Substitutions in an antibody Fv modelled against a metal-binding protein from Pseudomonadota

Target, the metal-binding protein: MSQSVHGHDVMHMMLELGGQFTRDSLKSAIETRFGADTRFHTCSAEDMTAEQLIDFLQAKGKFVASDAGFNTREEHICQH

Starting Fv, with heavy (HC) and light (LC) chains each numbered sequentially: VH: EVQLQESGAELMKPGASVKISCKATGYTFTDYAVEWIKQRPGHSLEWIGEIESISGYKYYNEKVKGKVTFTADASSNTAYMQLSSLTSEDSAVYYCARIPRRDFYWGQGTTLTVSS VL: DIELTQSPATLSVTPGDSVSLSCRASQSFYNFLHWYQQKSHESPRLLIKYASRLDSGIPSRFSGSGSGTDFTLSINSVETEDFGVYFCQQSFGIADTFGGGTKLDIK

The two are predicted to dock like this:
């Protein structure tokens, strides 16, 4: 709550957990790992909820979809 | 102080190629993307695309595919945009800009005139 | 791409008038919308970021509101230095798309 979490940490969590996410399962995973009230930022945006971060990363093309859901790839993660 | 200094105005003939530069100072160049914006006289701003300075990954507006090439040189903190096969439709002011979390910075613009 | 539609295309007003400029989006992107002022032969100047946050050094007569798809820039008591073109820009999608602009002219 006192410190914003970078979206690349969320994407690293997605790779660590593996498999495929839905929007709801990703939101749950984020809240479990980082806390339900945590705010998020990226290289190009700030002060986001988990839902806003998920939608932002999707809009920026950071997710790869499949029939079972989606995940991210290492090459989509900023090295900041 | 953050500054984006663009190269000077260009007068070119149709069919030529031109390379516009954008030198960044006052921030860590590799932490941000550089985006490029076109503005023809009397028209709105048109996003051309961006380059992520560290990875070299590029995003182009579909409408300019094949016309534009981005590069970046981290050792000189400079981004470049090359336009090829110039026509009169390429006559415009070209801005570089830094994609920010909080602070937005624009270059001064490079005027390109393509005339026979 | 997210499309932004600005209206009206032109406003002719007298200094002292108050005005509202509209920017409508083809899809929701929360508050990732920014407003710029551009005068002839100048780079765009940021006025409002994240829909409603006044940029440093911008006069308080400027304000922004809205979220999702409908955004408004308001200028309370227009001054002569405010004439120019105003653009909205979204920073949510891959492309940073701009609206077509609203020209604010002296009546």
């Amino acid at each position: 709550m006192s410190q914003s979490v970078h979206g690349h940490d969320v994407m690293h969590m997605m790779l660590e957990l593996g498999g495929q996410f839905t929007r709801d399962s990703l939101k749950s995973a984020i809240e479990t790992r980082f806390g339900a009230d945590t705010r998020f930022h990226t290289c190009s945006a700030e002060d986001m909820t988990a839902e806003q971060l998920i939608d932002f990363l999707q809009a920026k093309g950071k997710f790869v979809a499949s029939d079972a859901g989606f995940n991210t790839r290492e090459e989509h993660i900023c090295q900041h | 102080e953050v500054q984006l200094q663009e190269s000077g105005a260009e007068l070119m003939k149709p069919g030529a190629s031109v390379k516009i530069s954008c030198k960044a100072t006052g921030y860590t160049f590799t932490d941000y993307a550089v985006e490029w914006i076109k503005q023809r006289p009397g028209h709105s701003l048109e996003w051309i695309g961006e380059i992520e300075s560290i990875s070299g990954y590029k995003y182009y507006n579909e409408k300019v595919k094949g016309k534009v090439t981005f590069t970046a040189d981290a050792s000189s903190n400079t981004a470049y945009m090359q336009l090829s096969s110039l026509t009169s439709e390429d006559s415009a002011v070209y801005y570089c800009a830094r994609i920010p979390r909080r602070d937005f910075y624009w270059g001064q613009g490079t005027t390109l005139t393509v005339s026979s | 791409d997210i499309e932004l539609t600005q209206s009206p295309a032109t406003l002719s007003v007298t200094p002292g008038d108050s005005v509202s400029l509209s920017c409508r989006a083809s899809q929701s992107f929360y508050n990732f919308l920014h407003w710029y002022q551009q005068k002839s032969h100048e780079s765009p100047r940021l006025l409002i970021k994240y829909a409603s946050r006044l940029d440093s050094g911008i006069p308080s007569r400027f304000s922004g509101s809205g979220s999702g798809t409908d955004f408004t820039l308001s200028i309370n008591s227009v001054e002569t230095e405010d004439f120019g073109v105003y653009f909205c820009q979204q920073s949510f999608g891959i492309a940073d798309t701009f609206g077509g602009g609203t020209k604010l002219d002296i009546k």

All structures and binding outcomes here are computer predictions rather than measurements.

1. The first variant has lysine in place of HC Arg102 and threonine in place of LC Tyr30. The arginine forms a salt bridge with target Glu46, while the tyrosine lies against target Gln52 and Asp55 and hydrogen-bonds to the latter. If both substitutions are made, predicted binding falls far below that of the starting design. The variant has no reliably modelled pose. Threonine may be too short to cover the target helix as the ring does, but the two effects are not separated.

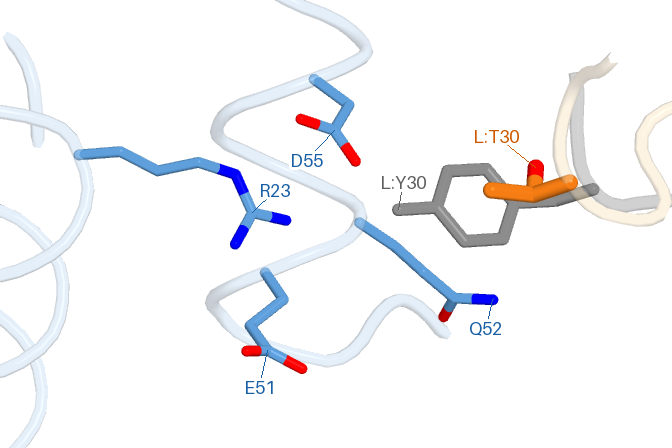
Threonine (orange) in place of LC Tyr30 (gray), with target Arg23, Glu51, Gln52 and Asp55 in blue. Only one of the repeated predictions is pictured each time, with dashes for its possible hydrogen bonds; the description keeps to bonds found in a majority of the models.

2. Leucine goes in place of HC Thr30, which only grazes target His80. Assuming this substitution, the complex is predicted to be about as stable as the starting one. Leucine is just as marginal a partner for target His80, although HC Tyr57 now meets target His76. The position probably lies too near the rim to bury a larger hydrophobic side chain.

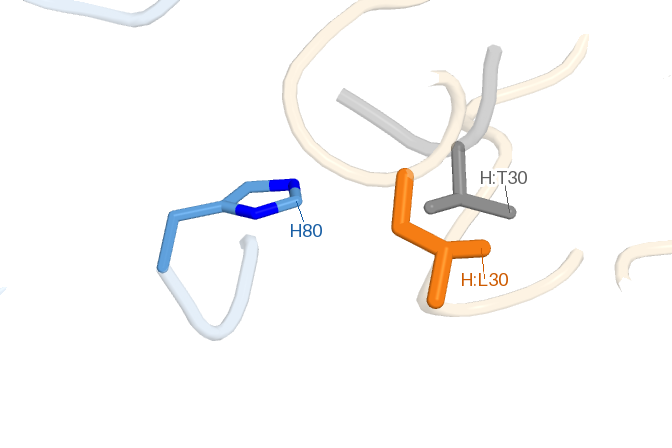
Leucine in place of HC Thr30, with target His80.

3. This variant has alanine in place of LC Gly93 and leucine in place of LC Ile94. The glycine backbone hydrogen-bonds to target Lys60, and the isoleucine rests against the same lysine. By prediction, the pair leaves the Fv binding about as tightly as before. LC Ala93 trades the hydrogen bond for contact with target Ala59. LC Leu94 stays against target Lys60 and adds a main-chain hydrogen bond with Ala59. Elsewhere, HC Arg101 gains a salt bridge to target Glu46 and LC Phe32 parts from target Phe56, so gains and losses may cancel.

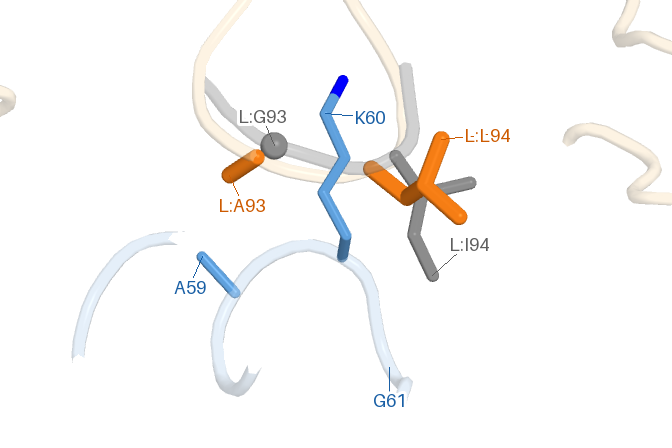
Alanine in place of LC Gly93 and leucine in place of LC Ile94, with target Ala59, Lys60 and Gly61.

4. Isoleucine goes in place of HC Val34, which has no lasting contact with the target. Computed binding is essentially unaltered. Isoleucine also stays out of the interface, and its extra carbon is presumably accommodated within the antibody.

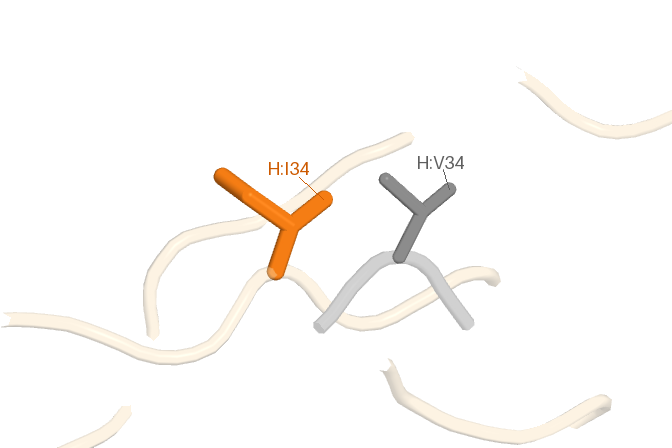
Isoleucine in place of HC Val34, with no target residue near enough to show.

5. Arginine goes in place of both LC Phe32 and LC Ile94. The phenylalanine sits against target Ala45, Met48 and Phe56, and the isoleucine against target Lys60. Introducing the arginines leaves predicted affinity about the same. LC Arg32 still touches target Met48 and hydrogen-bonds to target Gln52 and the backbone of Glu46 and Asp47. LC Arg94 exchanges contact with target Lys60 for a main-chain hydrogen bond with Ala59. The new polar bonds plausibly make up for the lost nonpolar packing.

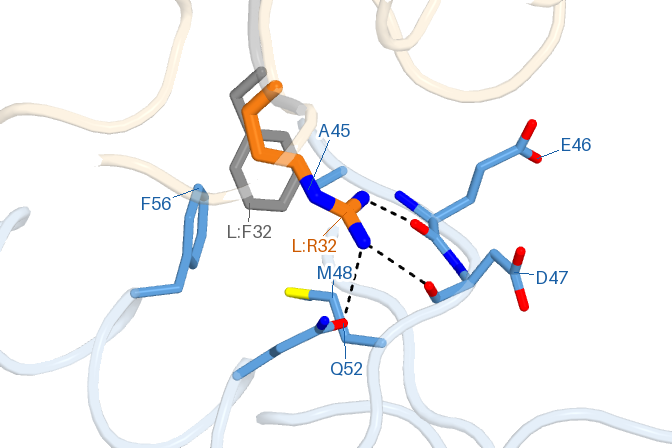
Arginine in place of LC Phe32, with target Ala45, Glu46, Asp47, Met48, Gln52 and Phe56.

6. This variant has glutamate in place of LC Tyr30, which covers target Gln52 and Asp55, and leucine in place of LC Phe32, which meets target Ala45, Met48 and Phe56. If both rings are replaced, predicted binding drops steeply. The Fv can no longer be placed with confidence. Glutamate could be repelled by target Asp55, and leucine could underfill the nonpolar patch. Neither is tested alone, though variant 1 also lacks LC Tyr30 and fares similarly.

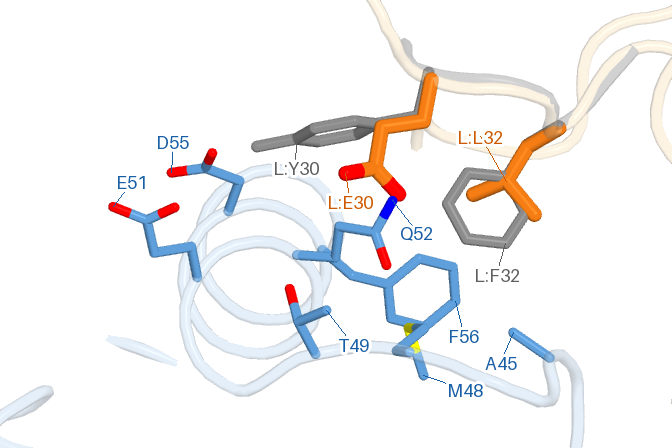
Glutamate in place of LC Tyr30 and leucine in place of LC Phe32, laid onto the earlier pose, with target residues including Met48, Gln52, Asp55 and Phe56.

7. Serine goes in place of HC Ile54, which makes no consistent target contact. With this substitution, the modelled complex is about as stable as before. Serine brushes target Gln79 and His80, probably too lightly to matter.

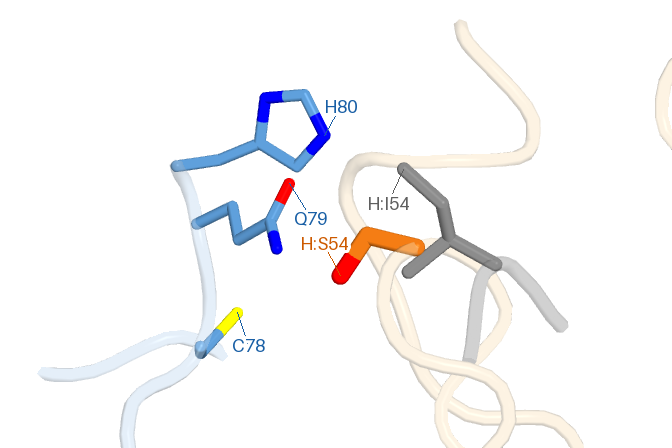
Serine in place of HC Ile54, with target Cys78, Gln79 and His80.

8. Serine goes in place of HC Arg102, which lies against target Glu46 and pairs with its charge. The Fv is expected to bind about as tightly as before. HC Ser102 hydrogen-bonds to that glutamate through its backbone. HC Tyr57 gains contact with target His76 and HC Tyr59 bonds to the backbone of target Lys60, while HC Arg101 loses its hydrogen bond to target His41. The salt bridge appears dispensable, perhaps because LC Arg53 also pairs with target Glu46.

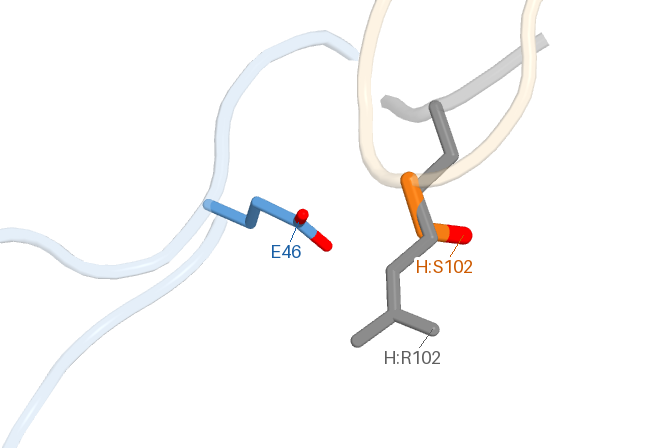
Serine in place of HC Arg102, with target Glu46.

9. This variant has isoleucine in place of HC Thr30 and proline in place of HC Asp31. Both original residues skim target His80, and the aspartate also skims target Cys43. Computed binding for the pair is much the same. HC Pro31 settles against target His80 while HC Ile30 has no persistent contact, suggesting that modest packing at the target's C-terminus adds little.

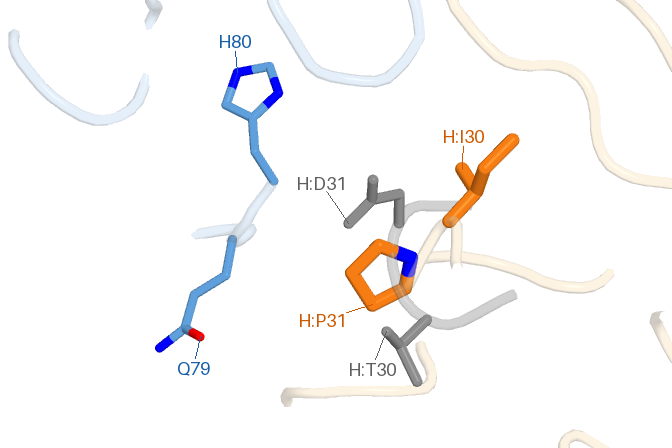
Isoleucine in place of HC Thr30 and proline in place of HC Asp31, with target Gln79 and His80.

10. The starting design receives leucine in place of LC Ile94 and asparagine in place of LC Asp96. The isoleucine rests on target Lys60, which the aspartate hardly reaches. Introducing the pair increases predicted affinity, and this variant becomes the best design so far. LC Leu94 keeps the lysine contact and adds a main-chain hydrogen bond with target Ala59, while LC Asn96 hydrogen-bonds to target Lys60. A well-placed neutral amide may serve this lysine better than a poorly placed acid, although neither substitution can be credited alone.

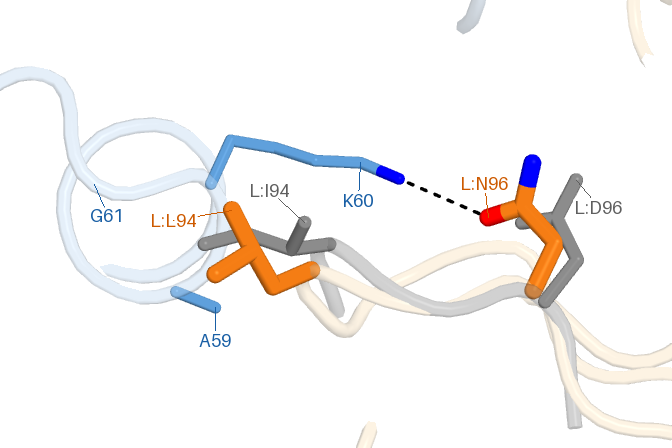
Leucine in place of LC Ile94 and asparagine in place of LC Asp96, with target Ala59, Lys60 and Gly61.

11. With LC Leu94 and Asn96 carried forward, serine goes in place of HC Ile54 and lysine in place of HC Arg102. The isoleucine has no regular target partner, and the arginine forms a salt bridge with target Glu46. If both are replaced, predicted binding stays about level with the best design so far, and neither is kept. HC Ser54 lies against target Gln79 and hydrogen-bonds to its backbone, whereas HC Lys102 only grazes target Glu46. These changes may be small or offsetting. The tolerance of lysine here points toward LC Thr30 as the likelier problem in variant 1.

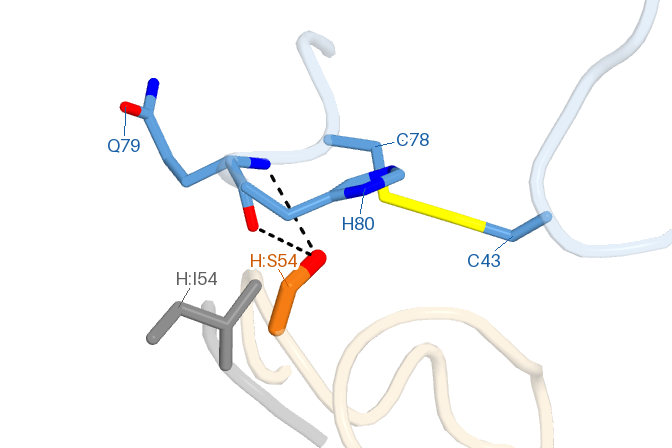
Serine in place of HC Ile54, with the earlier binder laid onto the new pose beside target Cys43, Cys78, Gln79 and His80.

12. Alanine goes in place of LC Gly93, whose backbone hydrogen-bonds to target Lys60. Assuming this substitution, the complex is predicted to be less stable. The hydrogen bond survives, so the contacts do not explain the loss. Alanine is tolerated in variant 3, where the simultaneous arrival of LC Leu94 may mask a cost. Alternatively, the loop may need glycine's flexibility more once LC Asn96 is present.

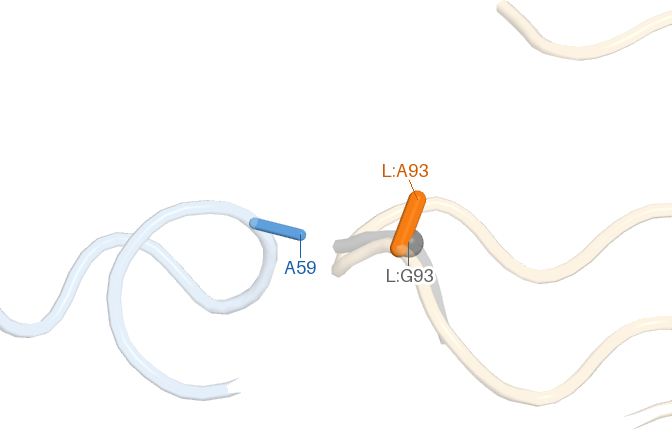
Alanine in place of LC Gly93, with target Ala59.

13. Histidine goes in place of HC Pro100, which makes only glancing contact with target Cys43 and Ser44. The Fv is predicted to bind more tightly, and the substitution joins the best design so far. HC His100 takes over from HC Arg101 in packing against target Ser44, and HC Tyr59 comes against target Lys60. At target Glu46, HC Arg102 exchanges its packing and salt bridge for a backbone hydrogen bond, while LC Lys49 gains a salt bridge. The benefit may come both from the histidine ring and from lifting proline's constraint on the loop.

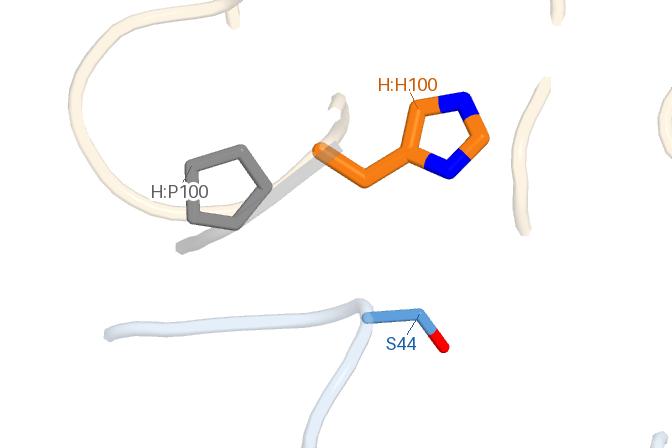
Histidine in place of HC Pro100, with the earlier binder laid onto the new pose beside target Ser44.

14. In the design that now includes HC His100, tyrosine goes in place of HC Glu50, which lightly touches target Ser44. Computed binding is weaker. The tyrosine finds no stable partner. HC His100 and Arg101 gain hydrogen bonds to the backbone of target Cys43, but HC Ala33 loses its own. HC Glu52 also loses its salt bridge to target Lys62, and HC Tyr57 leaves target His76. The bulky ring probably shifts how the HC loops meet the target.

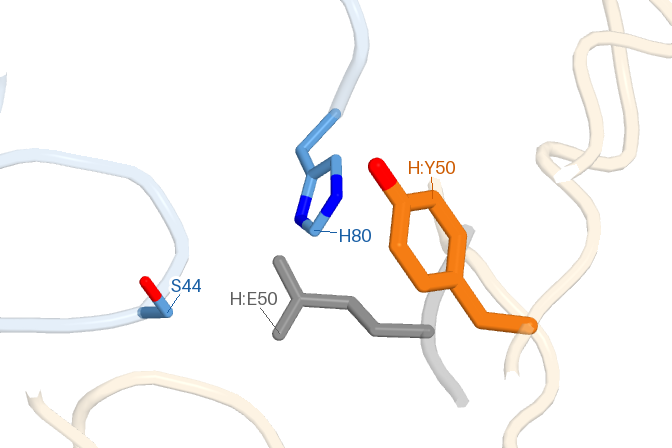
Tyrosine in place of HC Glu50, with target Ser44 and His80.

15. This variant has proline in place of LC Tyr50 and glutamate in place of LC Arg53. The tyrosine lies against target Glu46 and bonds to its backbone, and the arginine pairs with its charge. Introducing both sharply decreases predicted affinity, and no dependable pose emerges. Proline lacks the aromatic ring and hydroxyl, and glutamate would set one acid beside another. Either or both could be responsible.

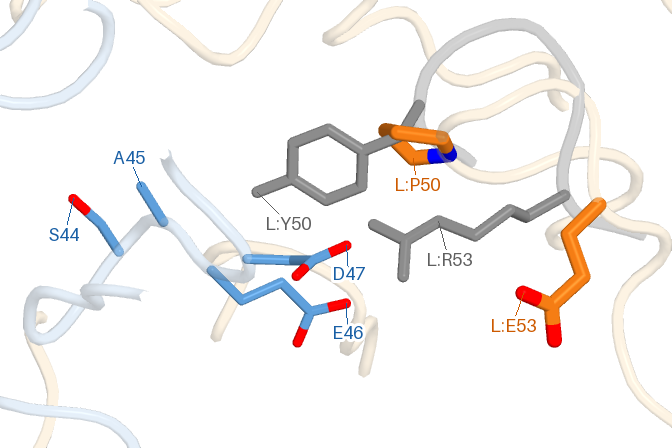
Proline in place of LC Tyr50 and glutamate in place of LC Arg53, laid onto the earlier pose, with target Ser44, Ala45, Glu46 and Asp47.

16. Tyrosine goes in place of LC Phe32, which contacts target Met48 and Phe56 in the best design so far. If this hydroxyl is added, predicted binding goes down steeply. The ring keeps target Met48 but loses Phe56, and the salt bridge from LC Lys49 to target Glu46 disappears. Polarity alone seems an unlikely cause, given the arginine tolerated in variant 5. A flexible arginine can reach hydrogen-bond partners, whereas a rigid ring may hold its hydroxyl where it fits poorly.

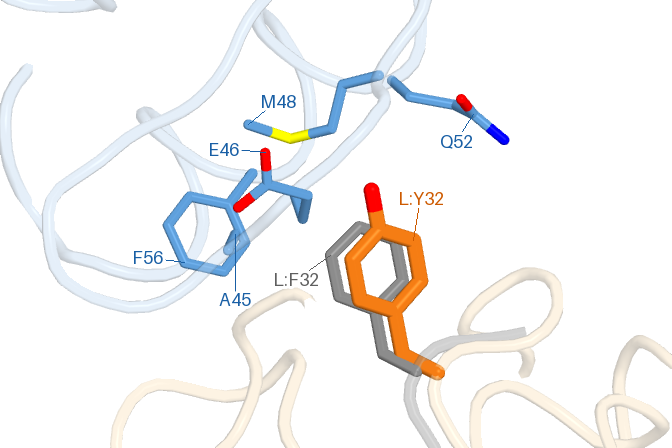
Tyrosine in place of LC Phe32, with target Ala45, Glu46, Met48, Gln52 and Phe56.

17. Isoleucine goes in place of HC Ala33, which sits against target Cys43 and shares a main-chain hydrogen bond with it. With this substitution, the modelled complex is less stable. HC Ile33 has no sustained target contact, and HC Glu52, Tyr57 and Tyr59 lose interactions with target Lys62, His76 and Lys60, respectively. New bonds from HC His100 to target Cys43 and from HC Glu52 to target His80 apparently do not compensate. The branched side chain likely prevents the backbones from approaching closely.

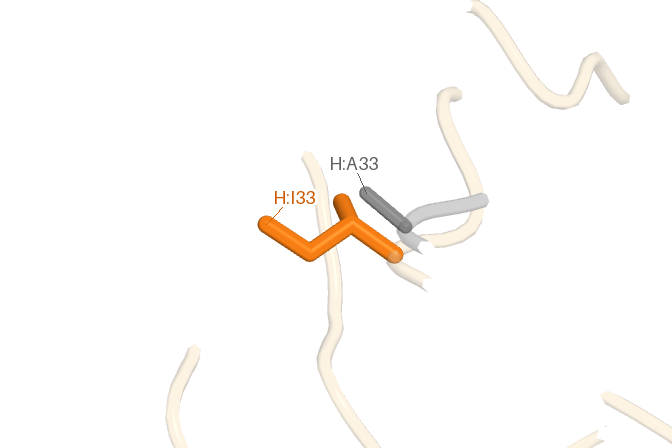
Isoleucine in place of HC Ala33, with the earlier binder laid onto the new pose and no target residue near enough to show.

The best design overall is variant 13, which carries HC His100, LC Leu94 and LC Asn96. Its interface is modelled with confidence, and its predicted binding is far better than that of the starting design.

Final sequence: VH: EVQLQESGAELMKPGASVKISCKATGYTFTDYAVEWIKQRPGHSLEWIGEIESISGYKYYNEKVKGKVTFTADASSNTAYMQLSSLTSEDSAVYYCARIHRRDFYWGQGTTLTVSS VL: DIELTQSPATLSVTPGDSVSLSCRASQSFYNFLHWYQQKSHESPRLLIKYASRLDSGIPSRFSGSGSGTDFTLSINSVETEDFGVYFCQQSFGLANTFGGGTKLDIK

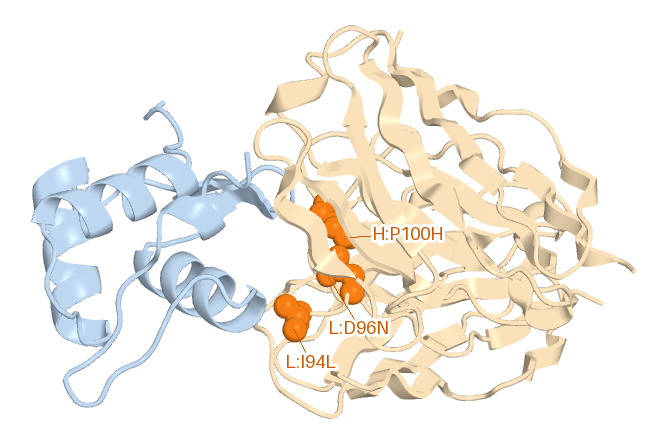
The whole final complex, with the target in pale blue, the binder in pale orange and the substituted side chains as orange spheres.

The predictions favor aromatic cover of the target helix, with LC Tyr30 on target Gln52 and Asp55, and LC Phe32 on target Met48 and Phe56. LC Phe92, never varied, adjoins them. Around target Lys60, they favor glycine at LC 93 with leucine at LC 94 and a hydrogen-bonding amide at LC 96. Target Glu46 is best met by LC Tyr50 and the positive charges of LC Lys49 and Arg53. At target Cys43 and Ser44, the preference is for a small residue at HC 33 and histidine over proline at HC 100, with acidic HC Glu52 nearby pairing with target Lys62.

HC positions 30, 31, 34, 54 and 102 appear tolerant but offer no predicted gain with the residues tried. The predictions disfavor added bulk at HC 33 or 50, tyrosine at LC 32, and alanine at LC 93 in the final loop. They also strongly disfavor the paired substitutions that remove LC Tyr30, or that replace LC Tyr50 and Arg53 with proline and an acid.